Target, a bacterial DUF4440 domain-containing protein: MSDEEAIRNLIAEHFEPMRWSEGTEPDWDRFRTDFLQGALLCGSVRPAQARTLGEFIERMETIARKNLASFEEHTRGMEILRFGNIAVVLAMSELLEDGSDINHDISGYLLVKSEGRWSILAHAWDQADEANPVPDRLRG

Starting design, an 80-residue minibinder: MVKEKVEKLLEKMKVDNEAFKRMARDLAEIAEKYYDEGKLDEEKVERFVEAVASVVAEGKGSIIRQFDIIEKKLEALVKS

Predicted structure:
Amino acid sequence: MSDEEAIRNLIAEHFEPMRWSEGTEPDWDRFRTDFLQGALLCGSVRPAQARTLGEFIERMETIARKNLASFEEHTRGMEILRFGNIAVVLAMSELLEDGSDINHDISGYLLVKSEGRWSILAHAWDQADEANPVPDRLRG
Amino acid sequence: MVKEKVEKLLEKMKVDNEAFKRMARDLAEIAEKYYDEGKLDEEKVERFVEAVASVVAEGKGSIIRQFDIIEKKLEALVKS
Repeated sequence: MSDEEAIRNLIAEHFEPMRWSEGTEPDWDRFRTDFLQGALLCGSVRPAQARTLGEFIERMETIARKNLASFEEHTRGMEILRFGNIAVVLAMSELLEDGSDINHDISGYLLVKSEGRWSILAHAWDQADEANPVPDRLRG
Repeated sequence: MVKEKVEKLLEKMKVDNEAFKRMARDLAEIAEKYYDEGKLDEEKVERFVEAVASVVAEGKGSIIRQFDIIEKKLEALVKS
């Protein structure tokens, strides 16, 4: 498997464990395996607040799971810039909240390869809207 | 006090999204605790209720994002 194919699979699939509905719980242990130890995540709301992976998961469990009966997120399009064992990715994902509310995130990722494996070192995102729409090149 | 103001707001603005209502109620409960602890005065409670109203009026973004917006405003009010 080429590095670009491995990166594409990583980004396309990393949200799949972050999913729940009636009778289905998220698999946070699997979710964690895509991230390098010490990774940081930063959401779209300001002032900016970088969180550890553990902090992000705790917020998803105590807030999102409490208020949303279901959630899933799917990467649709991405651009990859790689040099050796580092890469940056800009990707669009589609969020489905409670089975009907659709929103689109644009995520920036910093990736590293170590011991034959690509991992997420940083993930920051913003949410698209009319004023800042999804770029055509990321629509999948 | 805060919970009642938020309930009246949700009713007045005819909010239909159940996840939003659950989220707003959670944040109102947190704000009520701050008020009871003296960390918010009545004026800051009004600023919090206005923040909820502003998010309702904009009607944009995911529920998770909307929670984050209101929570950050609440945290700022507590620190001010």

The site combines a helical stretch of the target (Arg59 to Asn67), nonpolar side chains (Val45, Leu68, Phe71) and a polar, partly acidic patch (Glu97, Asp98, Asp101, Asn103, Gln127). The binder meets it with helix 2 (Arg22, Met23, Asp26), helix 4 (contacts from Ile63 to Lys72) and loop residues Asn17 and Ser62. All structures and binding effects described here are computed, not measured. Mutations always refer to the binder, and the baseline is the best design so far.

## Variant 1

With Asp26→Glu and Arg65→Tyr, binding is predicted to be far looser than at baseline. Glu26 keeps the aspartate's contacts with target Lys66 and Asn67. Tyr65 lies against target Ser44, Val45 and Gln127 but lacks arginine's hydrogen bond to Ser44, making it the likelier cause.

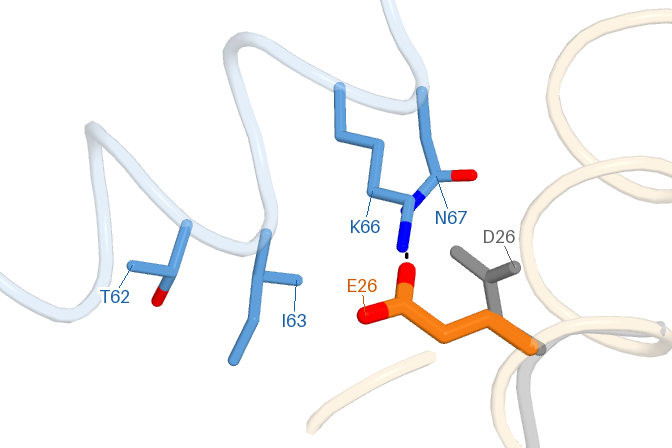
Asp26→Glu, with the old side chain gray, the new one orange, and target residues including Lys66 and Asn67 blue. Only one of the repeated predictions is pictured each time, with dashes for its possible hydrogen bonds; some don't hold up in repeat predictions, and the text doesn't count them.

## Variant 2

The form carrying Gly61→Asn and Arg65→Ala is predicted to perform far worse than the baseline. Loop position 61 stays at the fringe of the interface, while Ala65 is too short to bond with target Ser44 or rest against Gln127.

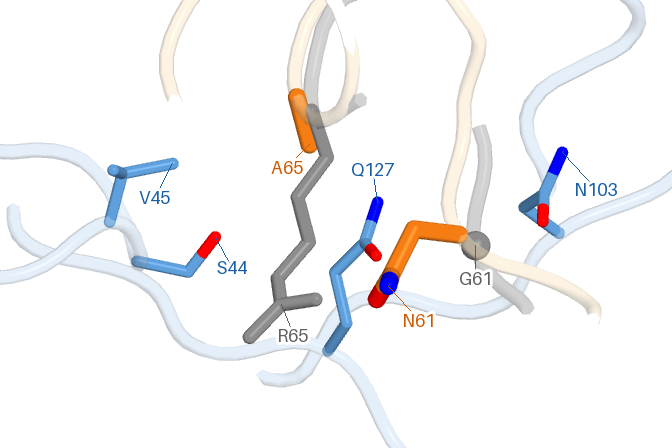
Arg65→Ala and Gly61→Asn near target Ser44, Val45, Asn103 and Gln127.

## Variant 3

Together, Arg22→Asn, Ser62→Tyr and Lys72→Ser are computed to be highly unfavorable for binding. Tyr62 gains a hydrogen bond to target Asp105 but drops those to Asn103 and Gln127. Shortening the two basic residues also removes a salt bridge to target Asp98 and hydrogen bonds to Asn67, Pro47 and Gln49.

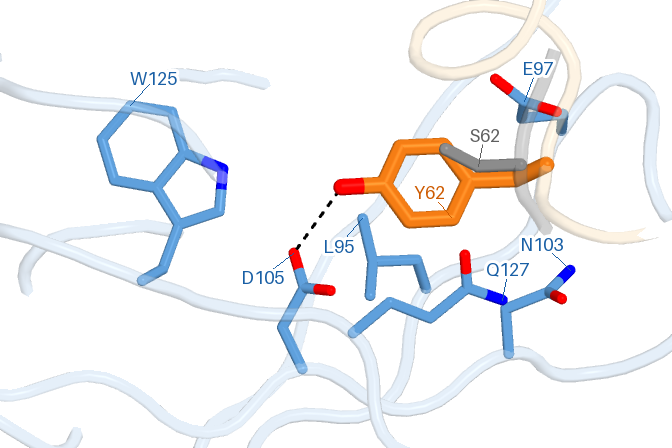
Ser62→Tyr near target Leu95, Asn103, Asp105 and Gln127.

## Variant 4

The modelled effect of Arg22→Leu, Ile64→Tyr and Lys72→Ile on affinity is strongly detrimental. Tyr64 reaches target Arg59 but leaves Leu68 and Phe71, a nonpolar patch that may suit the smaller isoleucine. Binder Leu22 and Ile72 retain some packing but cannot form their predecessors' polar bonds.

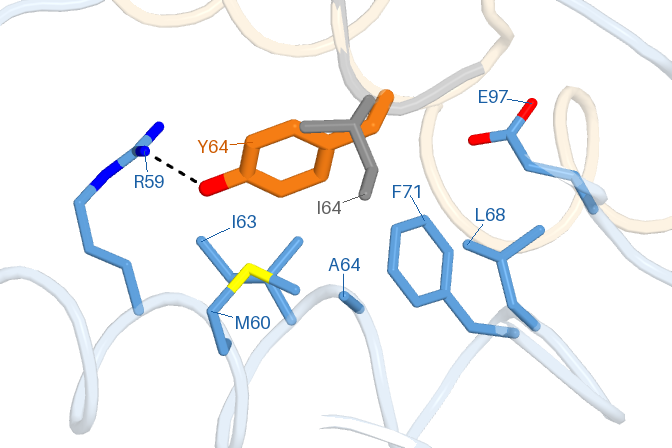
Ile64→Tyr near target Arg59, Leu68 and Phe71.

## Variant 5

Introduced together, Tyr34→Leu, Glu50→Asp and Phe67→His improve predicted affinity, and all three are carried forward. Positions 34 (helix 2) and 50 (helix 3) make no lasting target contact, and His67 rests on target Ile63 as phenylalanine does. Hydrogen bonds from binder Met23 and Asp26 to target Asn67 disappear, so the contacts do not explain the gain.

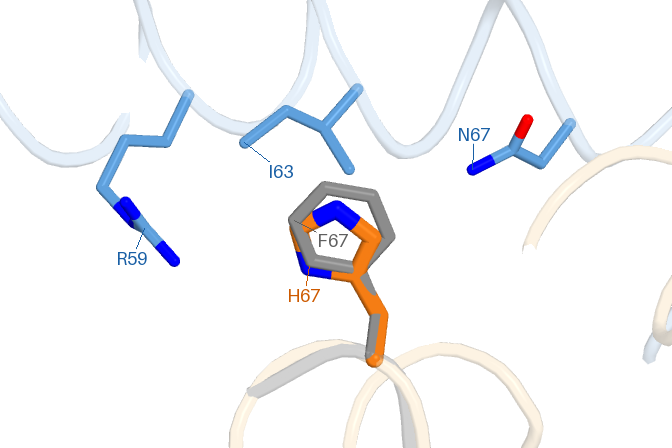
Phe67→His near target Arg59, Ile63 and Asn67.

## Variant 6

Introducing Ser62→His, Arg65→Leu and Ile69→Gln is expected to lower binding sharply. In the new baseline, Arg65 bonds with target Ser44 and forms a salt bridge with Asp126, and leucine can do neither. His62 loses the backbone hydrogen bond to target Asn103, and polar Gln69 largely withdraws from target Val45.

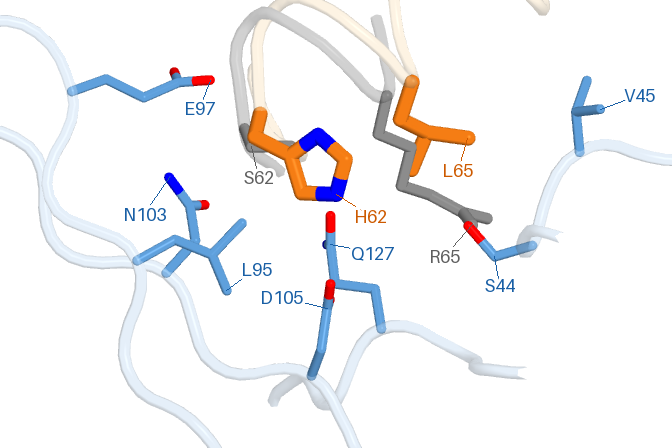
Ser62→His and Arg65→Leu near target Ser44, Val45, Asn103 and Gln127.

## Variant 7

With Asn17→Asp, Arg22→Glu and Ile63→Asn, predicted binding is much looser than at baseline. The new carboxylates lose the links to target Asp101 and Asp98, plausibly through charge repulsion. Binder Asn63 keeps its backbone bond to target Glu97 but no longer packs against that residue.

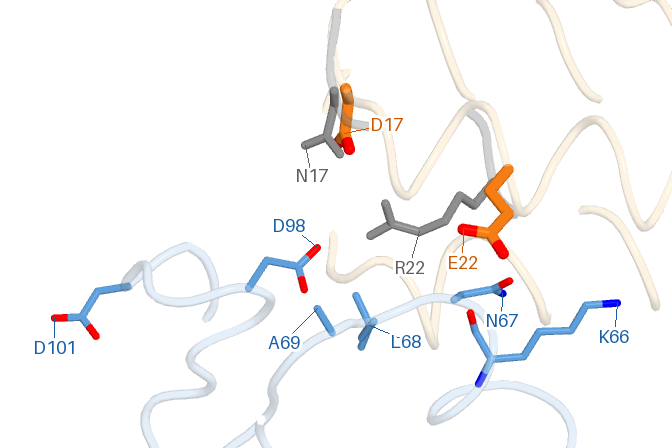
Arg22→Glu and Asn17→Asp near target Asn67, Asp98 and Asp101.

## Variant 8

The form carrying Asn17→Lys and Asp26→Leu is predicted to perform better and becomes the baseline. Lys17 replaces a hydrogen bond to target Asp101 with a salt bridge. Leu26 gives up the salt bridge to target Lys66 but lies against both Lys66 and target Ile63, while binder His67 gains a hydrogen bond to target Asn67. Charge pairing, nonpolar packing or both may account for the gain.

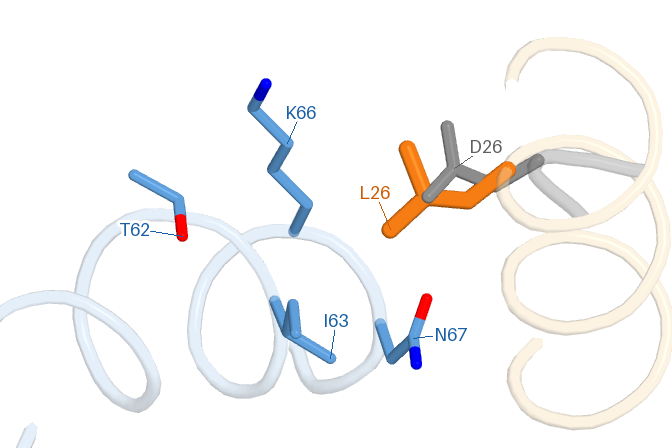
Asp26→Leu near target Ile63, Lys66 and Asn67.

## Variant 9

The pair Arg22→Met and Asp68→Asn is computed to be unfavorable for binding. Met22 still touches target Asn67 but forfeits the bond to its backbone and the salt bridge to Asp98. Asn68 holds target Arg59 by a hydrogen bond in place of a salt bridge. Losing either charge could contribute.

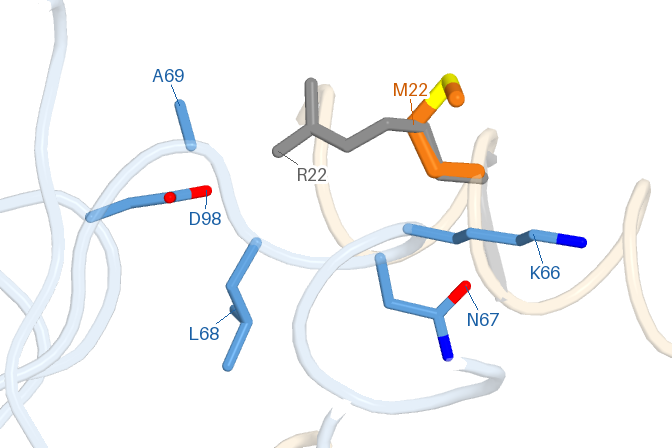
Arg22→Met near target Asn67 and Asp98.

## Variant 10

The expected effect of Gly61→Leu and Asp68→Gly on affinity is severely detrimental. Leu61 adds no substantial contact, and Gly68 surrenders both the packing against target Val45 and the salt bridge to Arg59. Removing a loop glycine or placing one in helix 4 may also disturb the backbone.

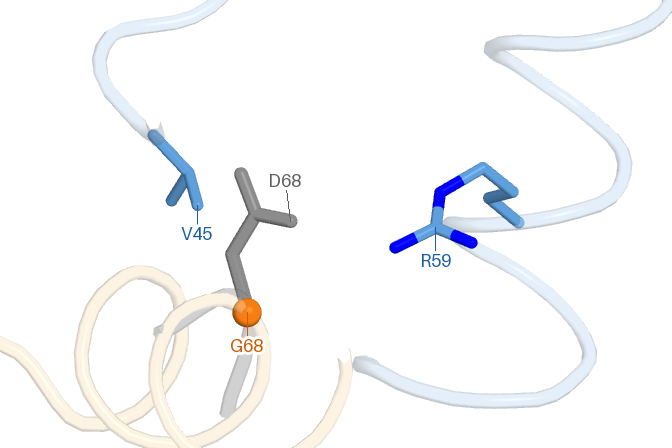
Asp68→Gly near target Val45 and Arg59.

## Variant 11

Introduced together, Lys17→Asn and Arg65→His compromise predicted affinity. Asn17 returns to hydrogen bonding with target Asp101, and His65 bonds with target Ser44 and Gln127 instead of pairing with Asp126. Hydrogen bonds appear not to compensate for the lost salt bridges.

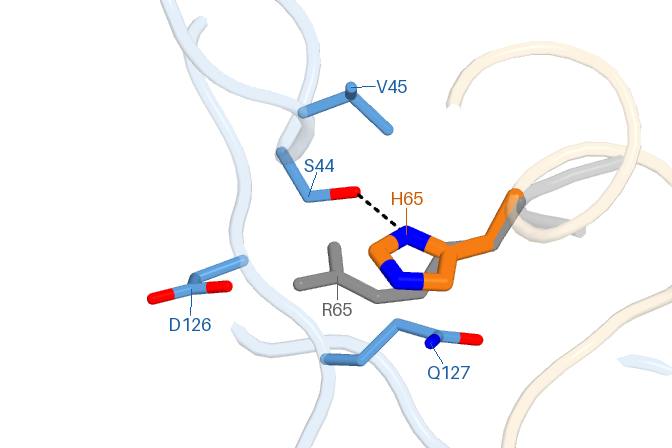
Arg65→His near target Ser44, Asp126 and Gln127.

## Variant 12

Introducing Leu26→Phe and Glu71→Tyr is expected to lower binding. Phe26 covers the same target residues as leucine, whereas Tyr71 loses the salt bridge to target Arg59 and finds no other partner. Binder His67 also loses its bond to target Asn67. The missing charge or the bulkier rings could be responsible.

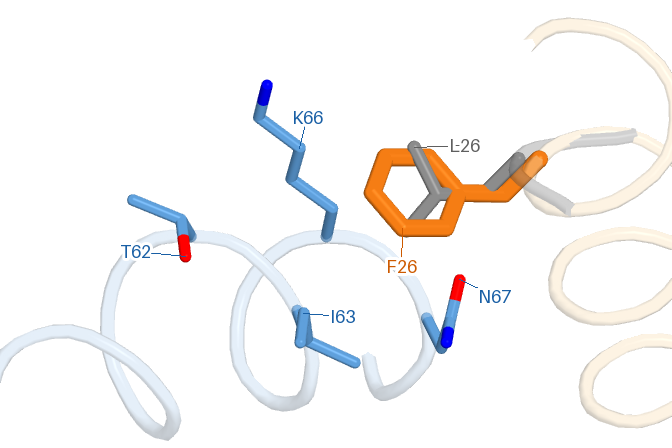
Leu26→Phe near target Ile63, Lys66 and Asn67.

## Variant 13

With Ser62→Thr, Arg65→Lys and Lys72→Gln, modelled binding is looser than at baseline. Lys65 keeps the positive charge but not the salt bridge to target Asp126, suggesting that arginine's reach or shape matters. Thr62 loses its backbone bonds to target Asn103 and Gln127, and Gln72 bonds with the target backbone at Pro47 but no longer at Val45.

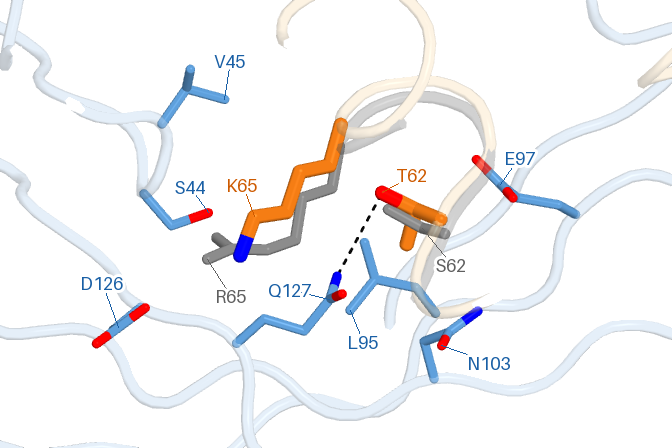
Ser62→Thr and Arg65→Lys near target Asn103, Asp126 and Gln127.

## Variant 14

The form carrying Leu26→Met and Lys44→Gln is predicted to perform on a par with the baseline, which is retained. Flexible, nonpolar Met26 preserves packing against target Ile63 and Lys66 and extends to Asn67. Position 44, in helix 3, stays clear of the target.

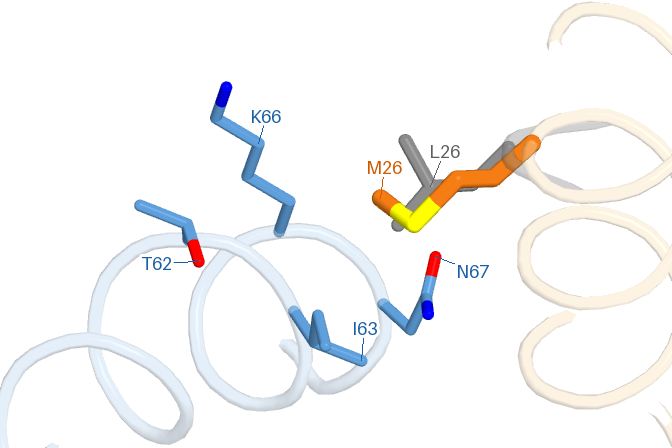
Leu26→Met near target Ile63, Lys66 and Asn67.

## Variant 15

The pair Lys14→Gly and Ala19→Gly is computed to be roughly neutral for binding and is not kept. Loop position 14 has no stable target contact, and position 19 in helix 2 only grazes the site. As in variant 14, binder Asp68 loses its salt bridge to target Arg59 without evident cost.

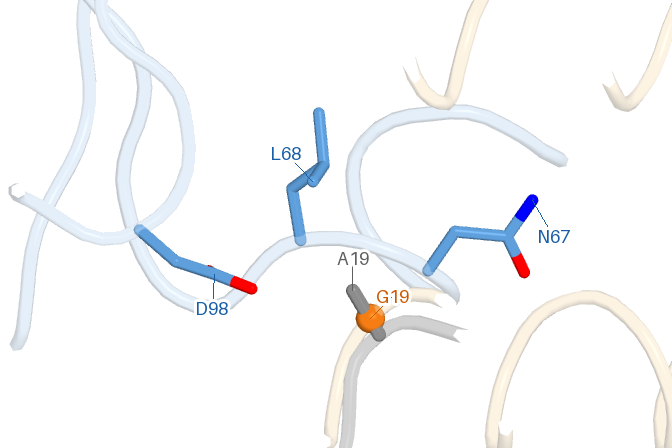
Ala19→Gly near target Asn67, Leu68 and Asp98.

## Variant 16

The predicted effect of Ile64→Pro and Arg65→His on affinity is strongly detrimental. Pro64, lacking an amide hydrogen, loses the backbone bond to target Glu97, along with close packing against target Ala64, Leu68 and Phe71. His65 again misses target Asp126. The milder loss in variant 11, which shares His65, suggests that proline adds its own penalty.

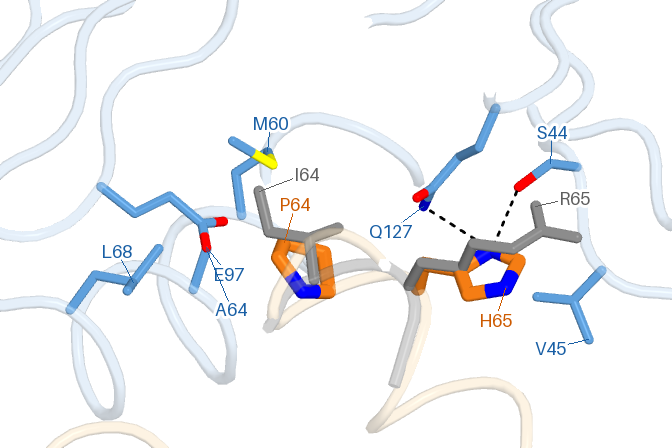
Arg65→His and Ile64→Pro near target Ser44, Leu68, Glu97 and Gln127.

## Final design and site preferences

The best design is variant 8, which carries Asn17→Lys, Asp26→Leu, Tyr34→Leu, Glu50→Asp and Phe67→His and is predicted to bind far better than the start.

Final sequence: MVKEKVEKLLEKMKVDKEAFKRMARLLAEIAEKLYDEGKLDEEKVERFVDAVASVVAEGKGSIIRQHDIIEKKLEALVKS

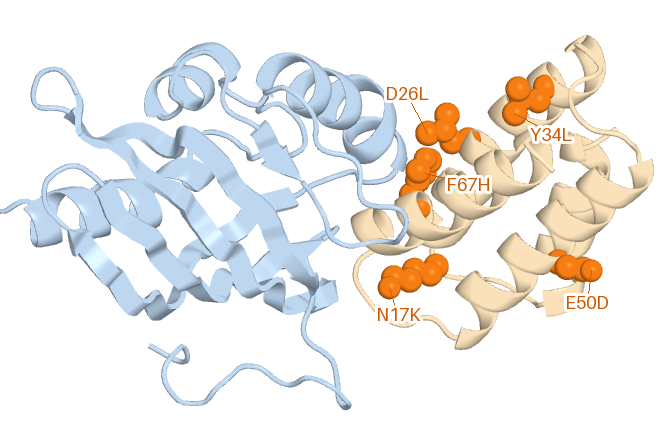
The final complex, with the target pale blue, the binder pale orange, and side chains that differ from the start as orange spheres.

Because every variant combines mutations, the role of each position is inferred. The predictions favor basic side chains facing the target's aspartates: binder Lys17 with Asp101, Arg22 with Asp98, and Arg65 with Asp126. They also favor aliphatic packing, with binder Ile63 and Ile64 against target Leu68, binder Ile69 against target Val45, and leucine or methionine at position 26 against target Ile63, which binder His67 also touches.

The favored polar contacts come from a small serine at position 62, bonded to target Asn103 and Gln127, and Lys72, bonded to the target backbone at Val45 and Pro47. Acidic residues at binder positions 68 and 71 face target Arg59, although the Asp68 salt bridge appears dispensable.

The predictions argue against replacing either arginine, placing acids at positions 17 and 22, enlarging Ser62, and putting proline or tyrosine at position 64 or glycine at position 68.